The target is a CheY-like chemotaxis protein from Hyphomicrobiales: MTGGQGRTPPSSVVLIVEDDALLRMLAADVVEDAGHVAVQARDADEALAILRTRRDIAMVFTDINMPGSMNGLELAYAVRAGWPPIKIVVASGRIRLSPAEMPPECDFLGKPYLMSDLTAQLQSLAGRNPICA

The starting design is a 73-residue minibinder: GETEEETLERLRAELLRDMKAFLREREREIRAAGPAGSPEELRLRLERSRILTQEKFGPIFDEIERRREALRQ

The two are predicted to dock like this:
Amino acid sequence: MTGGQGRTPPSSVVLIVEDDALLRMLAADVVEDAGHVAVQARDADEALAILRTRRDIAMVFTDINMPGSMNGLELAYAVRAGWPPIKIVVASGRIRLSPAEMPPECDFLGKPYLMSDLTAQLQSLAGRNPICA
Amino acid sequence: GETEEETLERLRAELLRDMKAFLREREREIRAAGPAGSPEELRLRLERSRILTQEKFGPIFDEIERRREALRQ
């Protein structure tokens, strides 16, 4: 039971990278229901532009199968290399990638996934991810 | 009064609310059926849920988006 007027610290910012507009809208809503801020990108190019202009992204949630110049796996590698503290969750409907093909320290979510599966990933942000440990 | 843009935003919010309720109901049904006998059985249950969701809500979403694109012209 939470106290009366206490405010939590500022919400974490979650970058959602998904080309399907319906799924992107649903994922953003799940993020916001969990008390975080959702930022949406339709492809990897938009995601990288956002990452270069924002310093507050705590998590990137990306679908692997995206059209465009870069797929979600390539994006995950770029994020791991350029922004090491960011939590990366990769959603894939095809289980043909070996663990060696994925970036290090990347969480995986099989598609199709339940809304509760995404919520569980967001709970690690609520427990917080200090810049250092 | 309410603009077309405001109307469409409200309709998108209602669609999202209904879709979430539908998905939660599907999730309860999957859990109530008991543990899946295999990972492939679980995937089939989840895939069916996704297909039903797209069939029920996809056309409504597409119509709302089409009307929104018309406003951006």

The site joins two stretches of the target. One is helical, with hydrophobic A21, L22, L23, M25 and L26 followed by acidic D29 and D33. The other runs from loop residues P112, Y113 and L114 into helical M115, S116 and D117.

At the start, the binder's first helix sets L16, M19, K20 and L23 against the first stretch, while its L23 and E27 reach the second. Its second helix contributes L46 and R50 at the loop and F61 near target L22. Both chains have an L23.

Every structure and outcome here reflects how a prediction model sees the interface, and nothing has been measured in a lab. Each candidate is compared with the template, meaning the best design so far.

## Candidate 1: R50F and E69A

With R50F and E69A in the second helix, predicted binding is stronger. R50 rests against target P112, whereas F50 meets target L23, a plausible hydrophobic partner for an aromatic ring. Position 69 has no lasting target contact in either form. That points toward R50F, though the pair is not separated. Both substitutions enter the template.

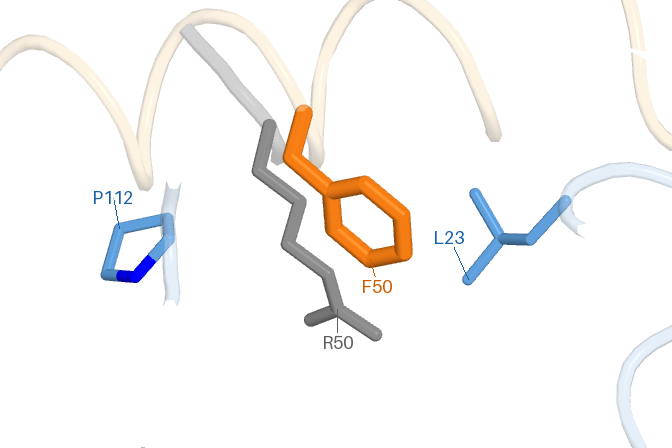
R50F beside target L23 and P112, with the old side chain gray, the new one orange and target residues blue. These views use one predicted model apiece and draw its polar contacts as dashes; some don't hold up in repeat predictions, and the text doesn't count them.

## Candidate 2: R12K

R12K leaves predicted binding about the same. Both arginine and lysine lie against target M25 from the first helix, suggesting that either long side chain can supply this contact. The template keeps R12.

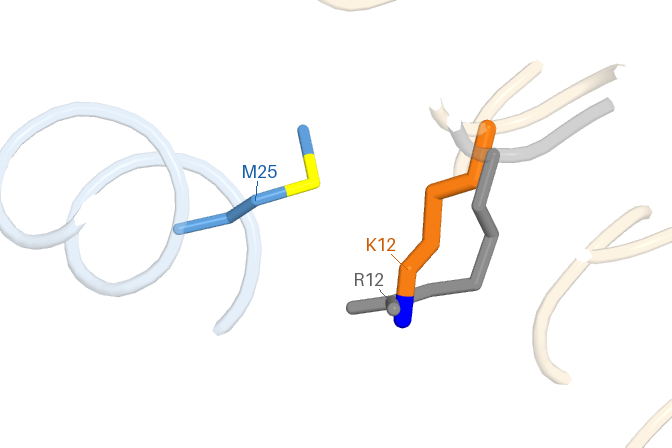
R12K next to target M25.

## Candidate 3: L23A and E27S

The combination of L23A and E27S is far inferior by the score. In the template, binder L23 nestles against target L26 and M115, while E27 touches target L114 and hydrogen-bonds to the backbone of M115. The candidate cannot be placed reliably on the target. Shortening both side chains probably removes support from the first helix, but the cost of each is unknown.

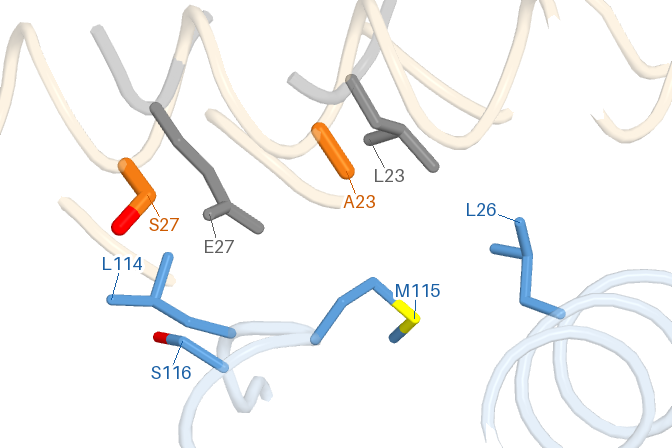
L23A and E27S with target L26, L114, M115 and S116.

## Candidate 4: L16F and R43Q

Pairing L16F with R43Q makes predicted binding much weaker. L16 sits against target M25 and D29, while R43, on the second helix, only grazes target P112. The model finds no convincing arrangement for the new complex. A bulky ring may fit poorly at position 16, although R43Q could also contribute.

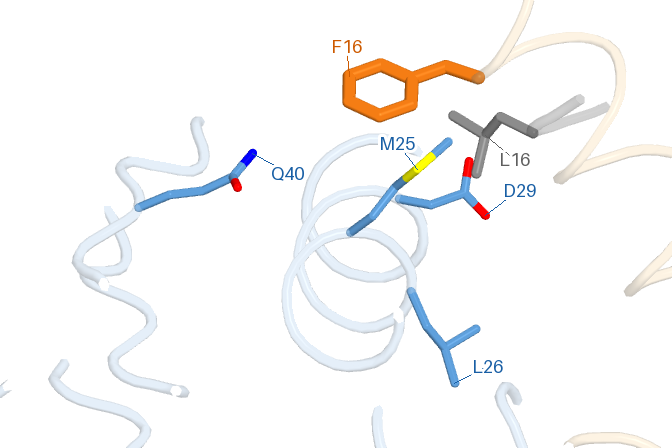
L16F among target M25, L26, D29 and Q40.

## Candidate 5: L42R and F50Y

L42R and F50Y together are superior by the score. Y50 keeps the contact with target L23, adds P112 and hydrogen-bonds to the backbone of target Y113. Tyrosine's hydroxyl offers a polar group that phenylalanine lacks, which may suit the edge of a loop. Position 42, previously without a steady partner, now brushes target L114 and D117, while binder K20 loses touch with target M115. Both substitutions are carried forward, with their separate effects unresolved.

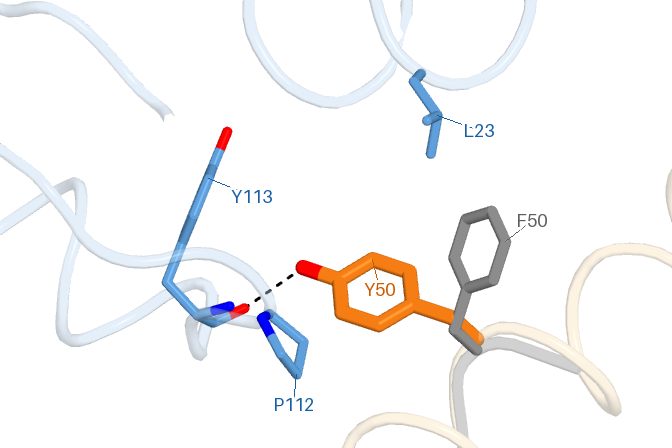
F50Y with target L23, P112 and Y113.

## Candidate 6: G1S

Predicted binding is essentially unchanged by G1S. Neither residue engages the target steadily from this loop position at the binder's N terminus, and G1 stays.

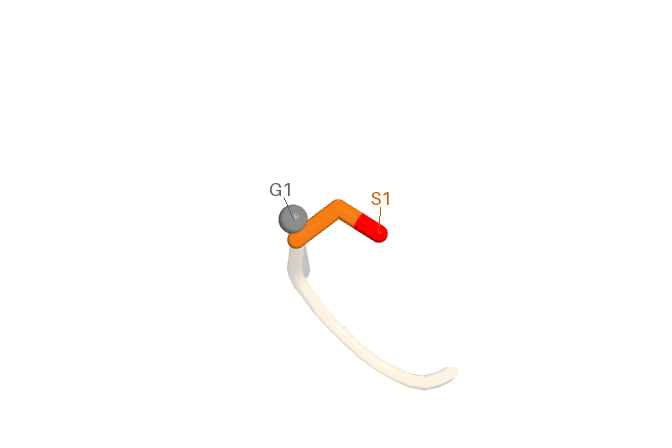
G1S, with no target residue near enough to draw.

## Candidate 7: R48M

After R48M, predicted binding is much stronger. Arginine has no stable target contact from this spot on the second helix, but methionine settles against target L114. A flexible, uncharged side chain plausibly suits that leucine better.

The binder also shifts on the target. Its M19 gains target M25, K20 regains M115, and I30 reaches L114. Meanwhile, binder E27 gives up its packing and backbone hydrogen bond with target M115, and R43 leaves P112. The benefit may therefore come from the whole rearrangement as well as the new local contact. M48 joins the template.

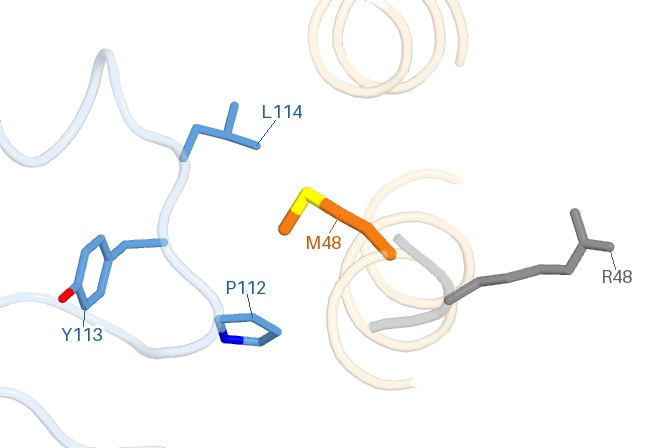
R48M beside target P112, Y113 and L114.

## Candidate 8: M19L and K20R

M19L with K20R gives far weaker predicted binding. M19 spans target L22, M25 and L26, whereas L19 reaches only L26. K20 forms salt bridges with target D29 and D33 and lies against D29 and M115, but R20 retains just the D29 bridge. Nearby, binder R12 loses target M25, and L16 trades D29 for M25. Preserving hydrophobicity and charge is apparently not enough for this pair.

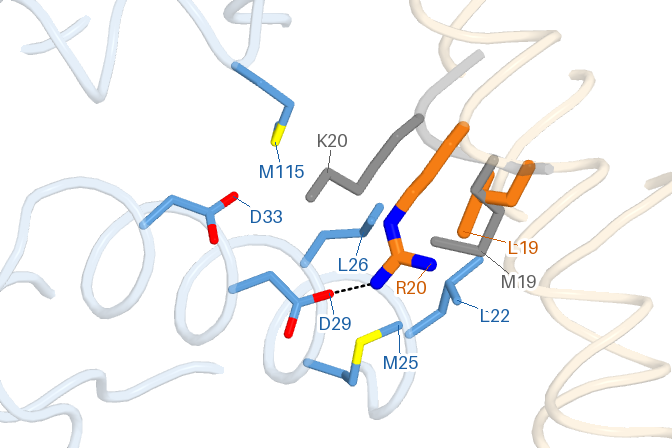
M19L and K20R with target L22, M25, L26, D29, D33 and M115.

## Candidate 9: L23Y and L52A

By the score, L23Y plus L52A is greatly inferior. Binder L23 normally fits against target L26 and M115, and L52 lightly contacts target L22, L23 and L26. No dependable binding geometry emerges for the candidate. Tyrosine may crowd one spot while alanine leaves a gap at the other, but neither explanation is tested alone.

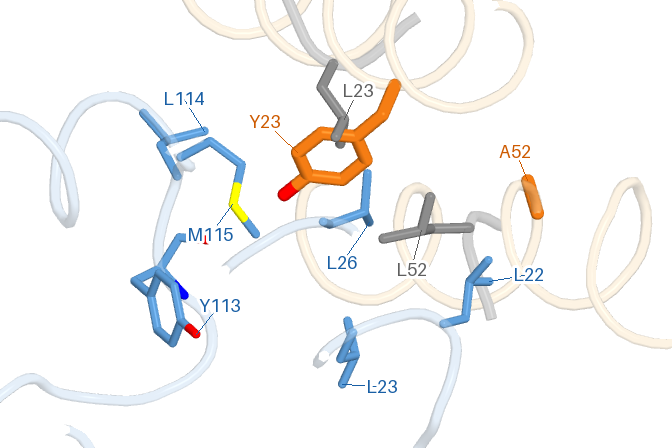
Binder L23Y and L52A with target L22, L23, L26, Y113, L114 and M115.

## Candidate 10: K20G and R31S

Predicted binding becomes much weaker with K20G and R31S. In the template, K20 pairs with target D29 and D33, while R31 hydrogen-bonds to target S116 and forms a salt bridge with D117. The candidate's placement is too uncertain to read contacts from. Removing positive charge opposite both acidic areas is a likely cause, and glycine may also destabilize the first helix.

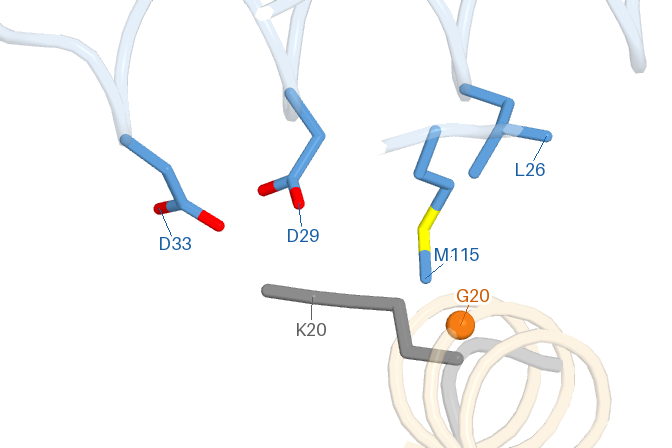
K20G laid onto the template's pose, near target L26, D29, D33 and M115.

## Candidate 11: R31K and F61W

The candidate carrying R31K and F61W is inferior by the score. K31 keeps the hydrogen bond to target S116 but loses the D117 salt bridge. W61 covers target A21, L22 and M25, just as F61 does. The missing bridge is the visible suspect, since lysine has less reach than arginine, but the larger ring may carry its own cost.

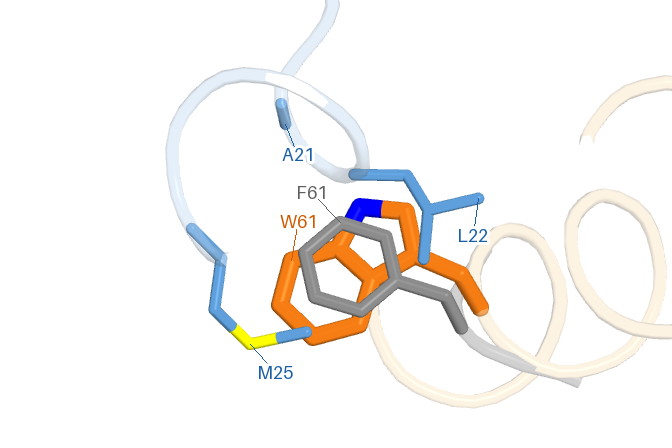
F61W against target A21, L22 and M25.

## Candidate 12: M19Y

On its own, M19Y makes predicted binding far weaker. Tyrosine retains target L22 and L26 but loses M25, which binder L16 picks up. This isolates position 19 as sensitive. A flexible methionine probably follows this hydrophobic surface more closely than a rigid ring with a polar tip can.

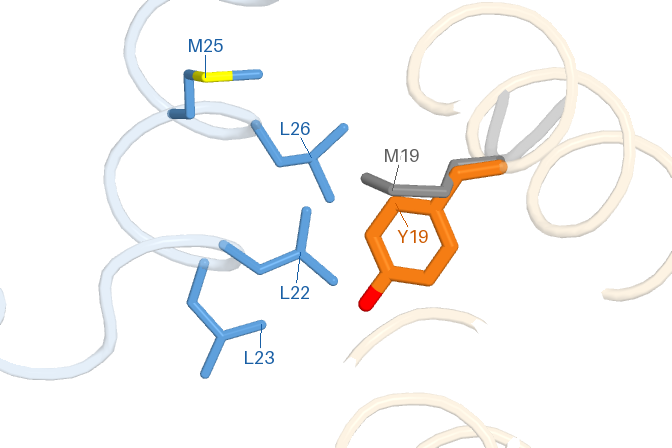
M19Y with target L22, L23, M25 and L26.

## Candidate 13: R45Y

R45Y yields weaker predicted binding. From the second helix, R45 lies along target P112 and L114, hydrogen-bonds to the P112 backbone and forms a salt bridge with D117. Tyrosine preserves only the packing. Binder L46 and S49 also lose target P112, and M48 loses L114, although E27 recovers its bond to the M115 backbone. Arginine's polar contacts seem to help seat this whole segment against the loop.

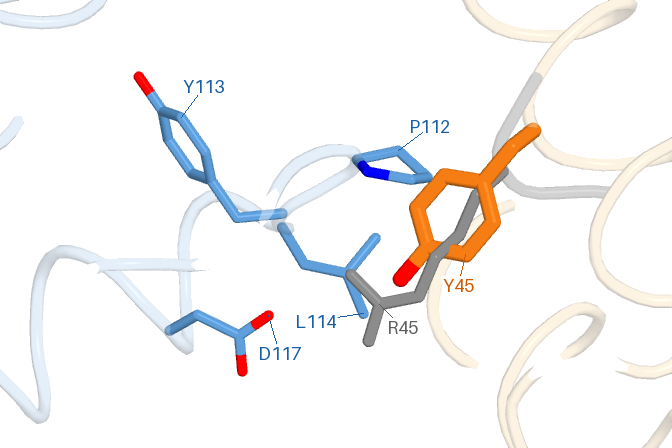
R45Y beside target P112, Y113, L114 and D117.

## Candidate 14: L16R and M19L

Together, L16R and M19L prove inferior by the score. R16 replaces leucine's packing against target D29 with a salt bridge and also reaches M25. L19, however, holds only target L22, losing M25 and L26. Packing also disappears between binder R12 and target M25, K20 and M115, and R45 and P112. The new charge pair does not appear to offset these losses.

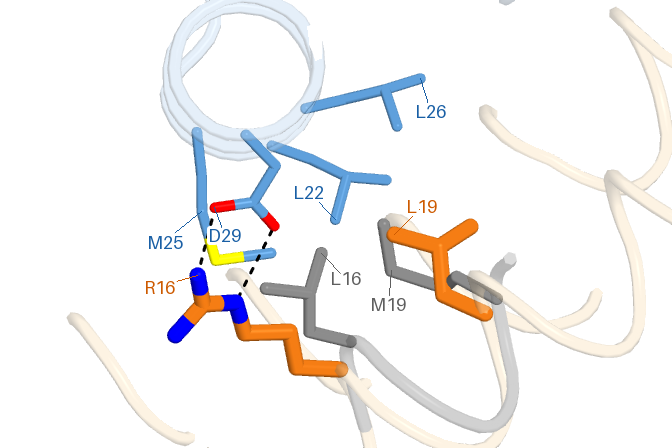
L16R and M19L with target L22, M25, L26 and D29.

## Candidate 15: R24I

R24I comes out roughly level with the template by the score. Either side chain merely skims target M115 from the first helix. Binder K20 loses its own M115 contact, which suggests that this particular contact is dispensable. R24 is retained.

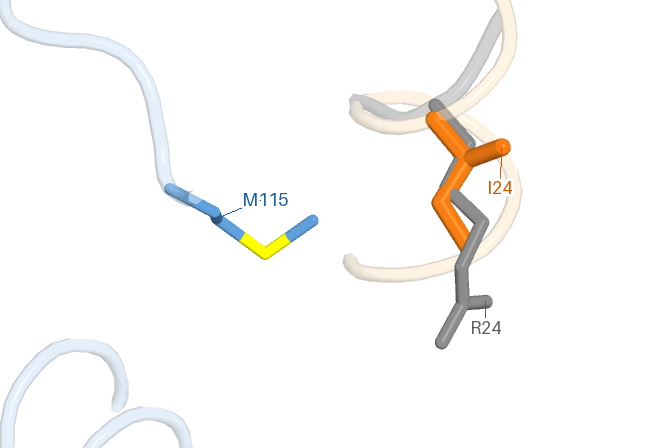
R24I near target M115.

## Candidate 16: M19L and S49A

With M19L and S49A, predicted binding is much weaker. A49 touches target P112 as serine does, while L19 keeps target L26 and loses L22 and M25. Binder L16 gains target M25, and K20 loses M115. Every candidate containing M19L shows reduced coverage at position 19 and fares worse. That implicates the shorter, branched leucine, although it always arrives with another substitution.

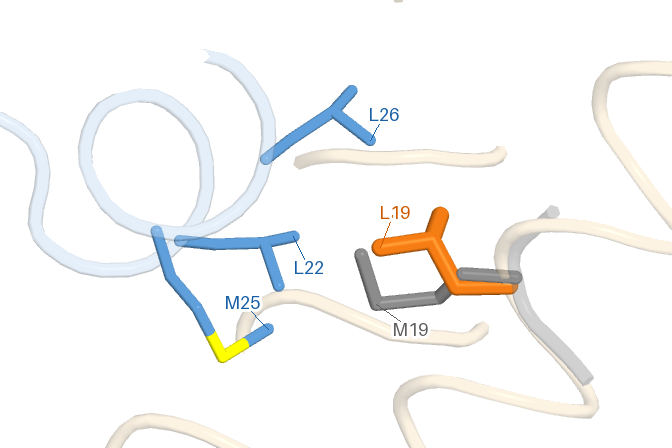
M19L against target L22, M25 and L26.

## Candidate 17: F61L

F61L makes little difference to predicted binding. Leucine still covers target A21, L22 and M25. Binder F57 gains target L22, while M19 loses M25. An aromatic ring thus seems unnecessary at position 61, and losing the contact between M19 and M25 is not always costly. The template keeps F61.

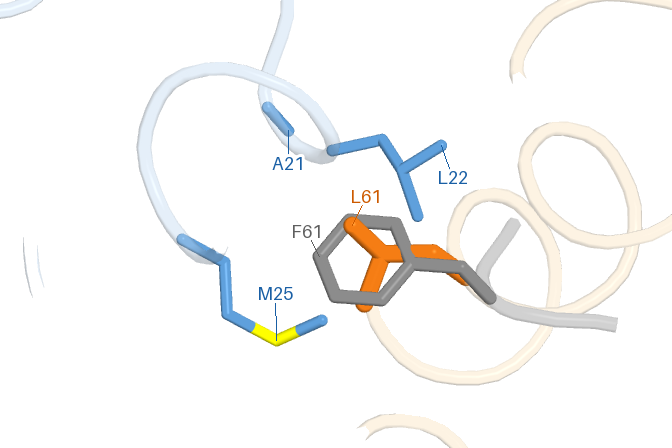
F61L with target A21, L22 and M25.

## Candidate 18: L16A and R45L

Combining L16A and R45L produces a design far inferior by the score. A16 scarcely reaches target D29, where leucine makes solid contact. L45 stays against target P112 and L114 but lacks arginine's backbone hydrogen bond and D117 salt bridge. This echoes R45Y, and trimming position 16 may add to the penalty.

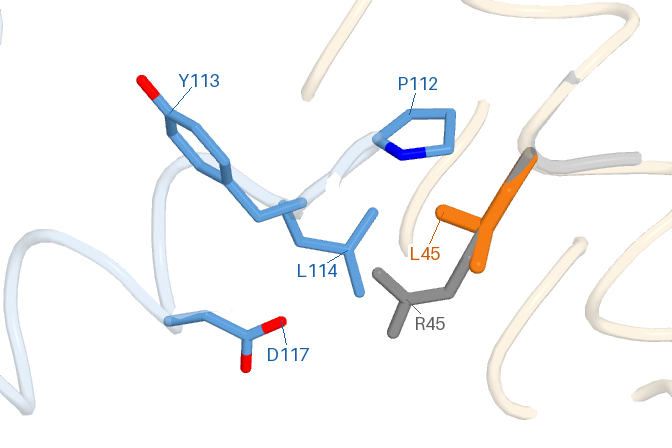
R45L beside target P112, Y113, L114 and D117.

## Candidate 19: L16Y

Predicted binding is weaker with L16Y. Tyrosine keeps leucine's contact with target D29, adds a hydrogen bond to it and reaches M25, while binder L52 gains target L26. However, binder R12 and M19 both lose M25, and K20 no longer packs against D29. The larger residue may win its contacts at its neighbors' expense, and L16 remains.

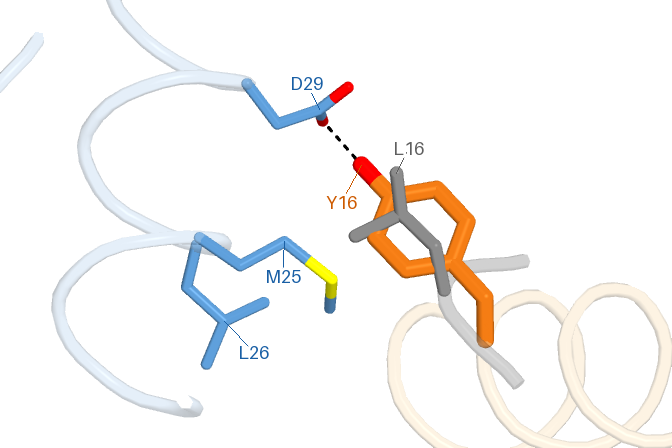
L16Y among target M25, L26 and D29.

## What this target wants

Candidate 7 is the best design overall, with far stronger predicted binding than the start and a confidently modelled interface. It carries L42R, R48M, R50Y and E69A.

Its sequence is: GETEEETLERLRAELLRDMKAFLREREREIRAAGPAGSPEERRLRLEMSYILTQEKFGPIFDEIERRRAALRQ

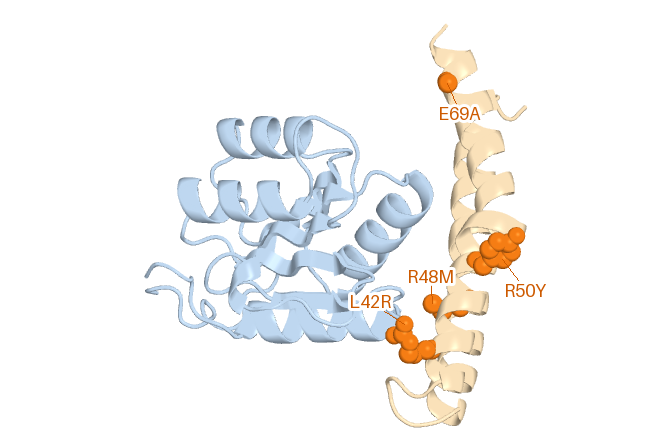
The final complex, with the target pale blue, the binder pale orange and side chains that differ from the start as orange spheres.

The predictions favor closely fitting hydrophobic side chains over the target's L22, M25 and L26. On the binder, that means flexible methionine at 19, leucine at 16 and 23, and phenylalanine or leucine at 61. At the target's loop, they favor binder M48 against L114, the clearest gain from a single substitution. Y50 and R42 arrive in a favorable pair, but neither is among the final pose's main contacts, so their lasting roles are less certain.

Around this hydrophobic center, the predictions favor positive side chains facing the target's acids: binder K20 for D29 and D33, and binder R31 and R45 for D117. Those arginines also hydrogen-bond to target S116 and the P112 backbone, respectively. The evidence is most direct for R45, since K20 and R31 change only in pairs.

The modelled results argue against aromatic rings at binder positions 16 and 19 and against trading R45's polar contacts for packing alone. Paired substitutions also caution against leucine at 19, resizing binder L23 and giving up salt bridges. A new contact is best judged together with what happens to its neighbors.